Side-chain replacements in a minibinder for the chloroplast ATP synthase epsilon chain

The target is the chloroplast ATP synthase epsilon chain: MTLNLCVLTPNRIVWDSEVKEIILSTNSGQIGVLANHAPIATAVDIGILKIRLANQWLTMALMGGFARIGNNEITILVNDAEKNSDIDPQEAQQTLEIAEANLRKAEGKRQTIEANLALRRARTRVEALNTI

The starting binder has 80 residues: QISHLEILEEFYEILKDFSADELFYLFINNGMEDTLEKLLKFFIKKDKKNRKKYKRLLKRLRRRRRRGGGEEEEEEEEEQ

A model of the two together, with the target as the first chain:
């Protein structure tokens, strides 16, 4: 039994290969996906995607989007995604500090919503570095 | 291996059955305004039958982005 994972942003393919399992953060909680999982379509939270290969786990930071699962295929469509190996630790920490400052300075409903989204994304990138 | 156009086609195949309101809320709530704009430009070219729906949604999105997003409460005259 094989399970094919494809992770896409609007501009590029981030991942496209066979995998053994994924753990995906959805708006209703984390789900684990193995071969022969029932069909679903779901929103994908800003959070961590874990991918199991034959003998190791890999981690990606996902910036929110959608997933379709079925017929042993997983297609994940996200605003952006970064493998933990591609995340620059210094830049990720600097981005987190900027996001924290922007939240403190946010005024009104729109700025606060945007600042919270940016903070969630920045925290997730740092979390991906720590989840090896 | 997969071209930019093929990526946009995958997005279309997943999202084509969503209503305009569903698309708007799902993308806005996930902070994906830039992505929605790119997709709508493609959907307008791709789907002649739903072109009016996507053009209207794109106009709504651009108005929201230009005005800061907080002032758009009234519905447009779209029920005709």
């Amino acid at each position: 039994m094989t399970l094919n994972l494809c992770v896409l942003t609007p501009n590029r393919i981030v991942w496209d290969s066979e995998v053994k399992e994924i753990i995906l953060s959805t708006n209703s909680g984390q789900i684990g996906v193995l071969a022969n999982h029932a069909p679903i379509a779901t929103a994908v939270d800003i959070g961590i995607l874990k991918i199991r290969l034959a003998n190791q786990w890999l981690t990606m930071a996902l910036m929110g989007g959608f997933a379709r699962i079925g017929n042993n295929e997983i297609t994940i469509l996200v605003n952006d995604a970064e493998k933990n190996s591609d995340i620059d630790p210094q830049e990720a920490q600097q981005t987190l500090e900027i996001a924290e400052a922007n939240l403190r300075k946010a005024e009104g409903k729109r700025q606060t919503i945007e600042a919270n989204l940016a903070l969630r994304r920045a925290r997730t990138r740092v979390e991906a570095l720590n989840t090896i | 291996q997969i071209s930019h156009l093929e990526i946009l086609e995958e997005f279309y195949e997943i999202l084509k059955d969503f209503s305009a309101d569903e698309l708007f809320y799902l993308f806005i709530n996930n902070g994906m305004e830039d992505t929605l704009e790119k997709l709508l430009k493609f959907f307008i070219k791709k789907d002649k039958k739903n072109r009016k729906k996507y053009k209207r949604l794109l106009k709504r999105l651009r108005r929201r982005r230009r005005r800061g997003g907080g002032e758009e409460e009234e519905e447009e005259e779209e029920e005709q």

The site spans a largely hydrophobic strand surface on the target (L8, F66, L77), the loop from T9 to I13, and an arginine-rich helix carrying R110, R120 and R121. The binder's first helix lies along the loop and strands, while its second covers target F66 and ends near R121. Every structure and binding outcome here is computed, not measured.

1. The opening variant replaces L with N at position 26, in helix 2, where leucine packs against target F66. Predicted affinity increases, and this becomes the running best. Asparagine keeps that contact, while binder F18 gains target A41 and binder N30 gains target G64. A smaller polar residue may let its neighbors settle closer.

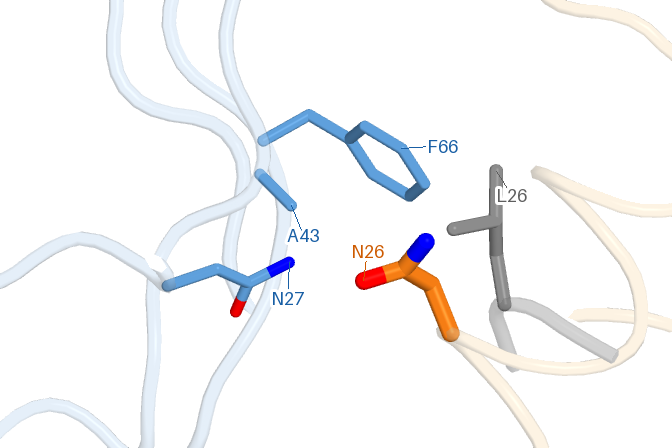
L to N at position 26 near target N27, A43 and F66, with the old side chain gray, the new orange and target residues blue. The close-ups each come from a single predicted structure, whose polar contacts are dashed; a bond that most other predictions lack is treated as absent in the text.

2. Next comes G to N at position 68, in helix 4, where glycine grazes target R110. Computed binding is essentially unchanged, so glycine stays. Asparagine also only brushes R110, suggesting that this spot is peripheral.

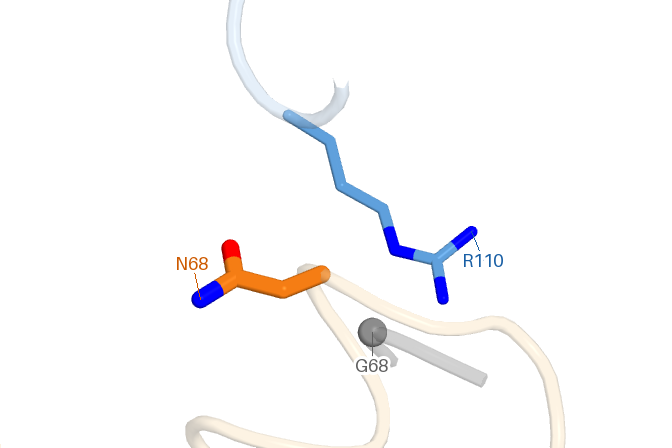
G to N at position 68 beside target R110.

3. This variant combines L to I at position 15, F to M at 18 and E to D at 74. Binder L15 touches target F66, F18 touches A41 and F66, and E74 has no lasting partner. The calculation disfavors the set. Both hydrophobic replacements still reach F66, but the A41 contact disappears. Looser packing is plausible, though no single replacement can be blamed.

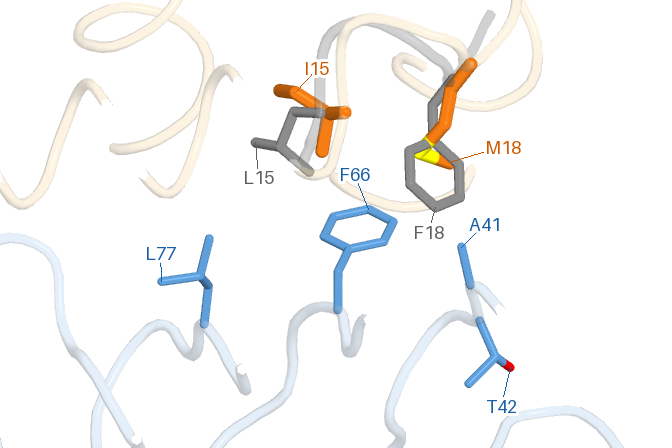
F to M at 18 and L to I at 15, with target A41, F66 and L77.

4. F to Y at position 18 comes with M to V at 32 and T to P at 35. The old residues contact target A41 and F66, N79, and P10, respectively. Computed binding drops sharply, and no reliable pose emerges. Proline could disrupt helix 3, or the tyrosine hydroxyl could be awkward to bury.

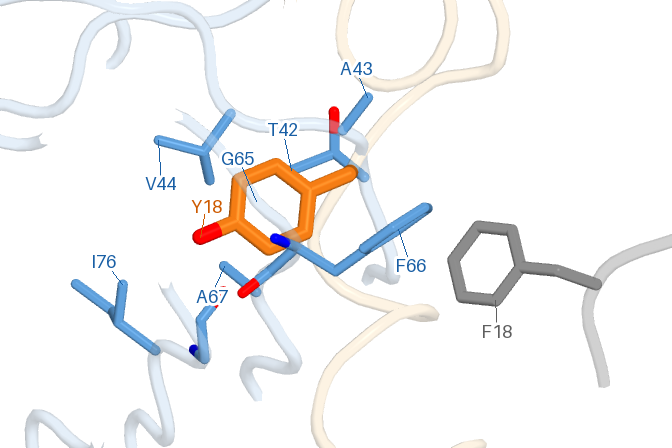
F to Y at 18, laid onto the earlier pose, near target T42, A43 and F66.

5. Here the replacements are E to R at position 13, I to V at 14 and L to H at 23. Binder E13 skims target R68, I14 rests on R68, T75 and L77, and L23 meets F66. Predicted affinity holds about level, and the running best stands. The binder docks differently, however: V14 lies on target A41, T42 and F66, while the other two lack stable contacts. The tie therefore says little about these residues in the original pose.

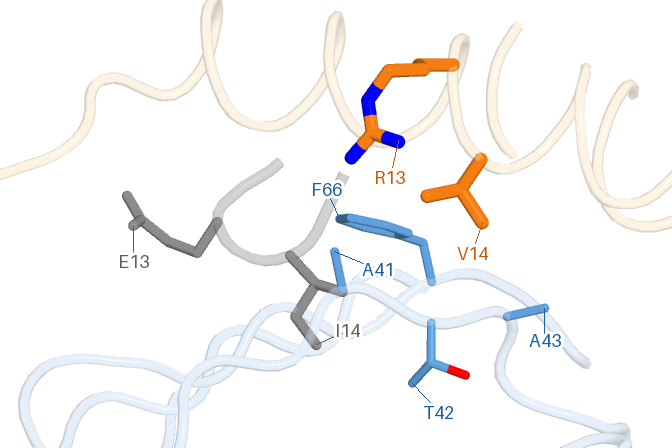
I to V at 14 and E to R at 13, the old binder laid onto the new pose, with target A41, T42 and F66.

6. The sole replacement is F to Y at position 11, in helix 1, whose ring sits against target T9, P10 and L77. The calculation has no clear preference, and phenylalanine remains. Tyrosine preserves the packing and hydrogen-bonds to the target V78 backbone, perhaps just repaying the cost of taking its hydroxyl out of water.

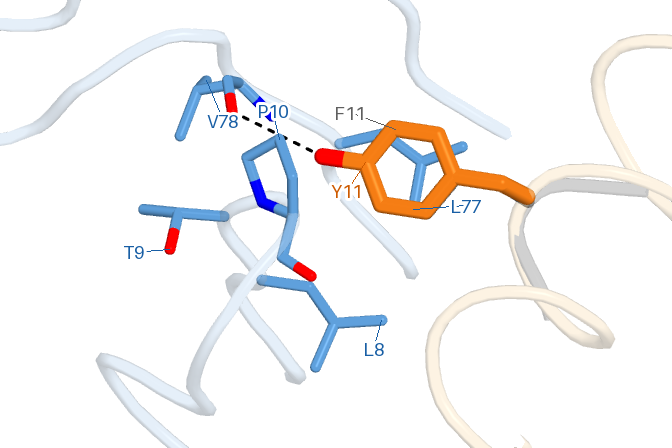
F to Y at 11 among target T9, P10, L77 and V78.

7. F to L at position 11 accompanies L to Y at 15 and E to I at 74. Binder F11 covers target T9, P10 and L77, L15 touches F66, and E74 is free. The combination is strongly disfavored by the calculation, which finds no convincing pose. Leucine may underfill the ring's space, or tyrosine may crowd F66.

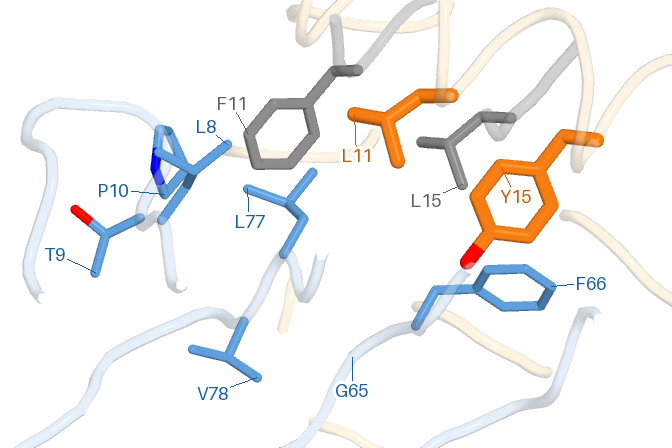
F to L at 11 and L to Y at 15, with target P10, F66 and L77.

8. This variant brings I to M at position 2, H to Q at 4 and F to W at 11. The outgoing residues touch target I13, N11, and the T9, P10 and L77 patch, respectively. Predicted affinity increases greatly, and all three enter the running best. M2 keeps target I13, and Q4 adds a hydrogen bond to the N11 backbone. W11 extends the packing to V78 and hydrogen-bonds to the T9 backbone. An indole, offering a broad face and an NH donor, seems well suited here, but its share of the gain is not isolated.

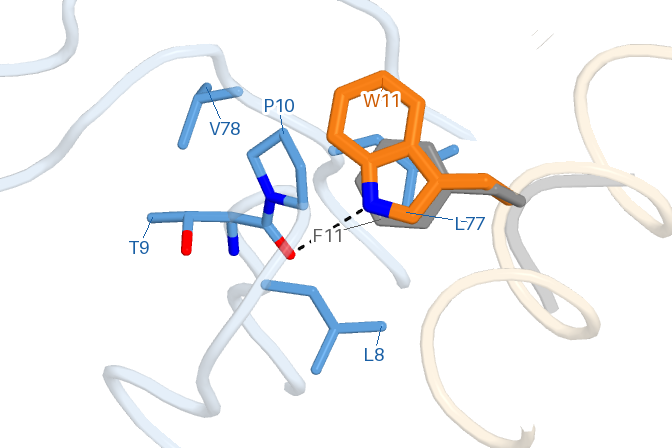
F to W at 11 with target T9, P10, L77 and V78.

9. E to P at position 13 joins E to D at 22 and N to D at 30. The glutamates graze target R68 and F66, respectively, while N30 packs on G64 and bonds through its backbone to R121. These replacements are predicted to destabilize the complex severely. D30 keeps those contacts and even adds a salt bridge to target R120. Proline within helix 1 is a likely liability, since it cannot donate a helical hydrogen bond.

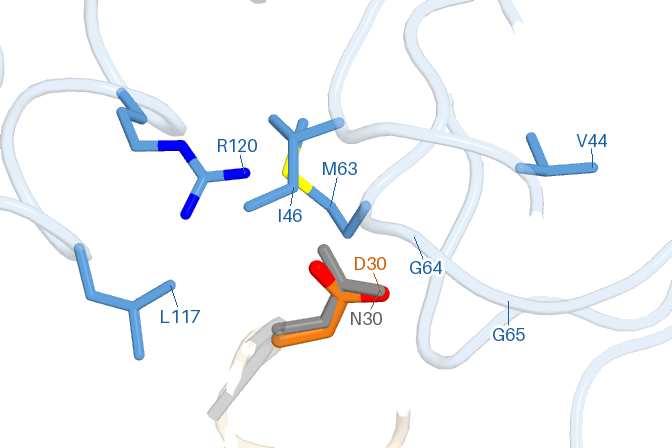
N to D at 30 near target I46, G64 and R120.

10. G becomes N at position 31, in the turn after helix 2, where the backbone hydrogen-bonds to target R121. Computed binding goes down steeply. The bond is lost, and asparagine only brushes target L117 and R121. The turn probably needs glycine's small size or backbone freedom.

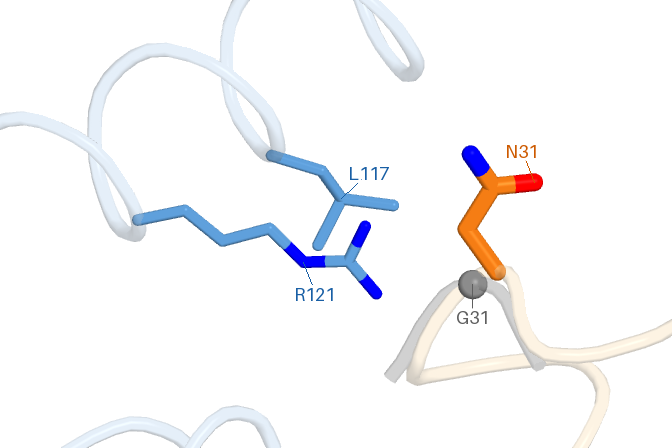
G to N at 31 beside target L117 and R121.

11. The replacements are E to D at position 10, I to T at 14 and N to L at 30. Binder E10 touches target L8, I14 covers R68, T75 and L77, and N30 meets G64 and R121. Predicted affinity decreases. L30 adds target I46 and T14 hydrogen-bonds to R68, but position 14 loses T75 and binder T35 loses its bond to N79. The new contacts apparently fail to cover the losses.

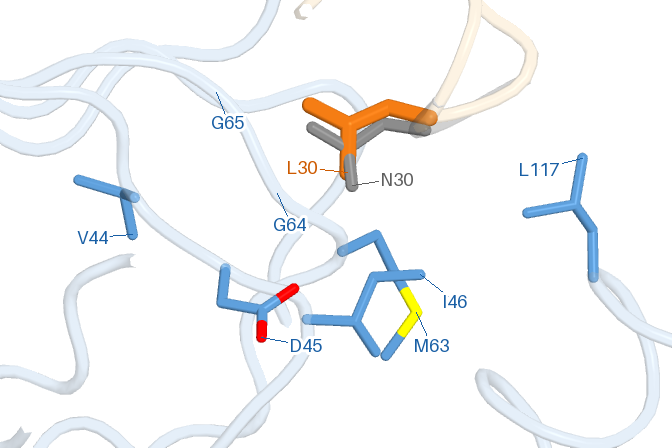
N to L at 30 among target I46, G64 and L117.

12. Position 10, packed against target L8, now goes from E to Q. Computed binding barely moves, and glutamate is retained. Glutamine packs in the same way, so the charge appears dispensable.

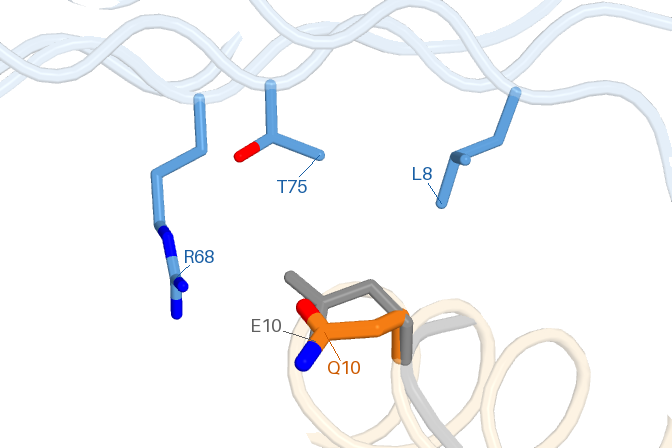
E to Q at 10 with target L8, R68 and T75.

13. M to H at position 32 alters a helix 3 residue resting on target N79. Predicted affinity stays about the same, leaving methionine in place. Histidine keeps N79 and bonds to the target M63 backbone, and binder N26 bonds to the G65 backbone. Binder T35 loses its packing on P10, which may offset these gains.

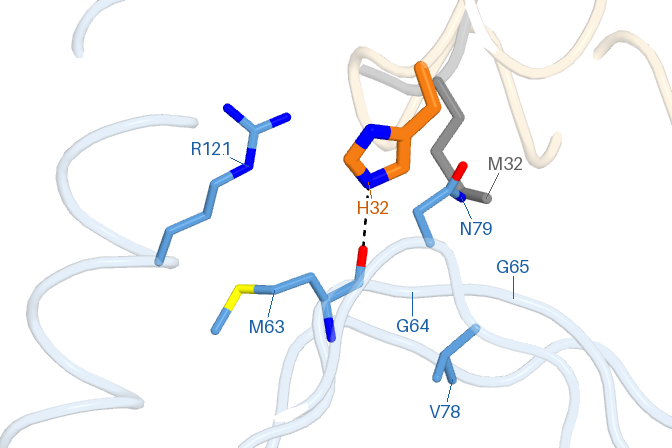
M to H at 32 near target M63, G65 and N79.

14. I to F at position 7 is combined with N to R at 26 and G to N at 68. Binder I7 nestles against target P10, N11 and R12, N26 touches A43 and F66, and G68 skims R110. The calculation heavily disfavors this variant. F7 trades P10 for I13, R26 forms a salt bridge with target D45, and N68 makes no lasting contact. Since N68 was neutral alone, bulk at 7 or 26 is the likelier cause.

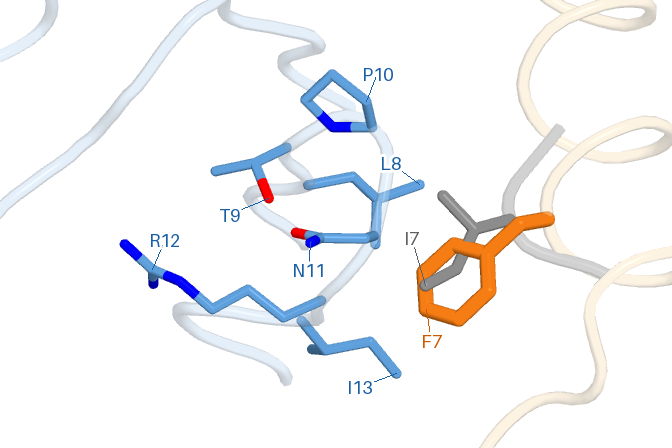
I to F at 7 along the target loop from T9 to I13.

15. This variant carries I to D at position 7, W to Y at 11 and G to N at 69. Binder I7 and W11 together cover target T9 through R12, L77 and V78, while G69 grazes R110. Predicted affinity falls a long way, with no trustworthy pose. Tyrosine matched phenylalanine earlier, so the collapse may owe more to a charge replacing the packed isoleucine.

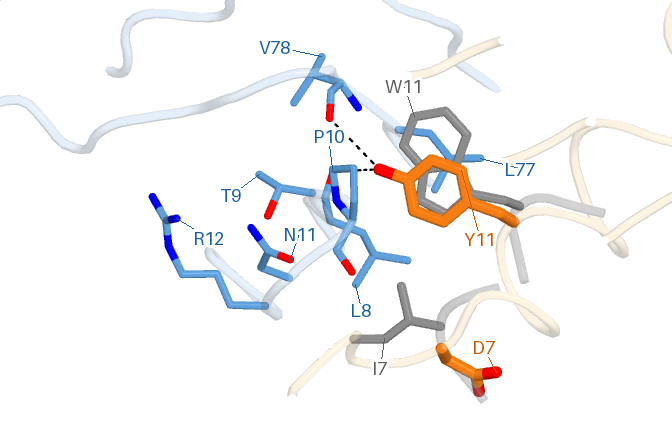
W to Y at 11 and I to D at 7, with target P10, R12 and L77.

16. E to Q at position 22 arrives with N to K at 26 and M to K at 32. Binder E22 brushes target F66, N26 contacts A43 and F66, and M32 lies on N79. A large destabilization is predicted, and the binder finds no dependable placement. Partly burying two lysines could be costly, although their effects cannot be separated.

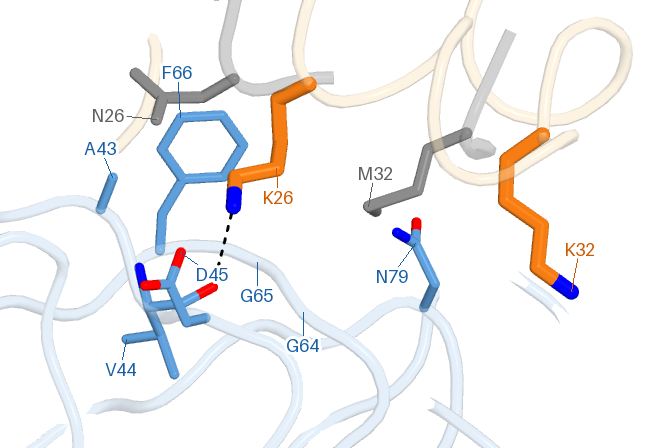
N to K at 26 and M to K at 32, with target A43, F66 and N79.

17. F to Y at position 27 modifies a helix 2 ring that packs against target F66. Computed binding goes down dramatically. Tyrosine holds no steady contact with the target, suggesting that its hydroxyl cannot be accommodated in this hydrophobic cluster.

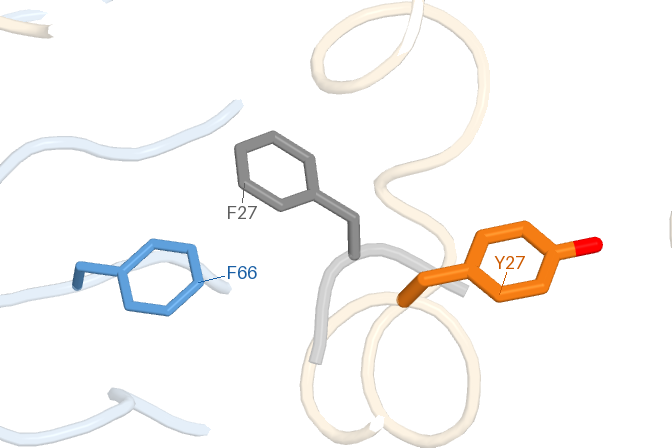
F to Y at 27 beside target F66.

18. N is replaced by R at position 29, near the end of helix 2, where the backbone hydrogen-bonds to target R120. The replacement is predicted to stabilize the complex and joins the running best. Arginine keeps that bond and forms a salt bridge with target D45, while binder N30 gains packing on I46 and a hydrogen bond to R120. These gains apparently outweigh the repulsion between binder R29 and target R120.

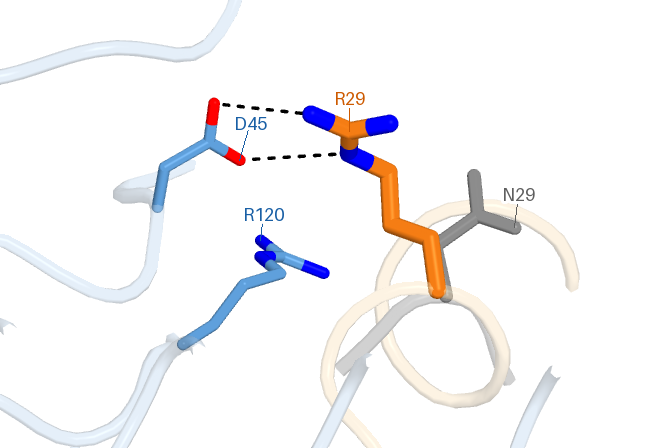
R replacing N at 29, with target D45 and R120.

The best design overall carries M2, Q4, W11, N26 and R29, and has a confidently modelled interface and far higher predicted affinity than the start: QMSQLEILEEWYEILKDFSADELFYNFIRNGMEDTLEKLLKFFIKKDKKNRKKYKRLLKRLRRRRRRGGGEEEEEEEEEQ

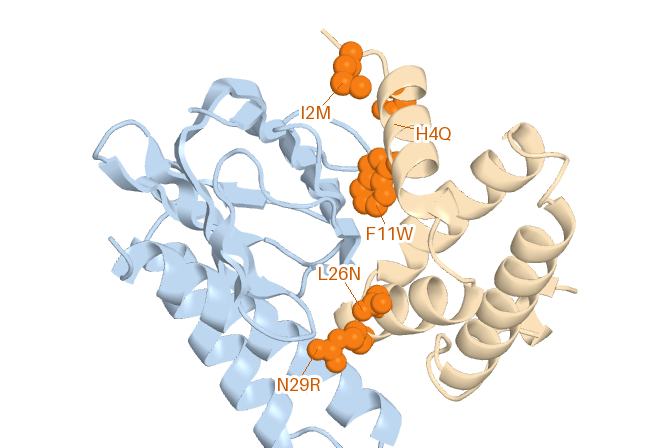
The final complex, target pale blue and binder pale orange, with side chains that differ from the start as orange spheres.

For this target, the predictions favor a hydrophobic face on helix 1: isoleucines at binder positions 7 and 14, and an aromatic at 11 against target P10 and L77. The best combination has tryptophan there, together with M2 and Q4. Around target F66 they favor retaining binder L15, F18 and especially F27, with asparagine preferred to leucine at 26. Toward the target's arginine-rich helix, they favor arginine at 29 to reach D45, asparagine at 30, and glycine at 31 to hold R121. Binder positions 10, 32 and 68 tolerate some polar replacements.

The clearest things to avoid are tyrosine at 27 and asparagine at 31. Helical prolines, aspartate at 7 and long basic residues at 26 are also suspect, though they appear only in combinations. An added hydrogen bond or salt bridge does not by itself ensure better computed binding, and the predictions favor those that leave the surrounding packing intact.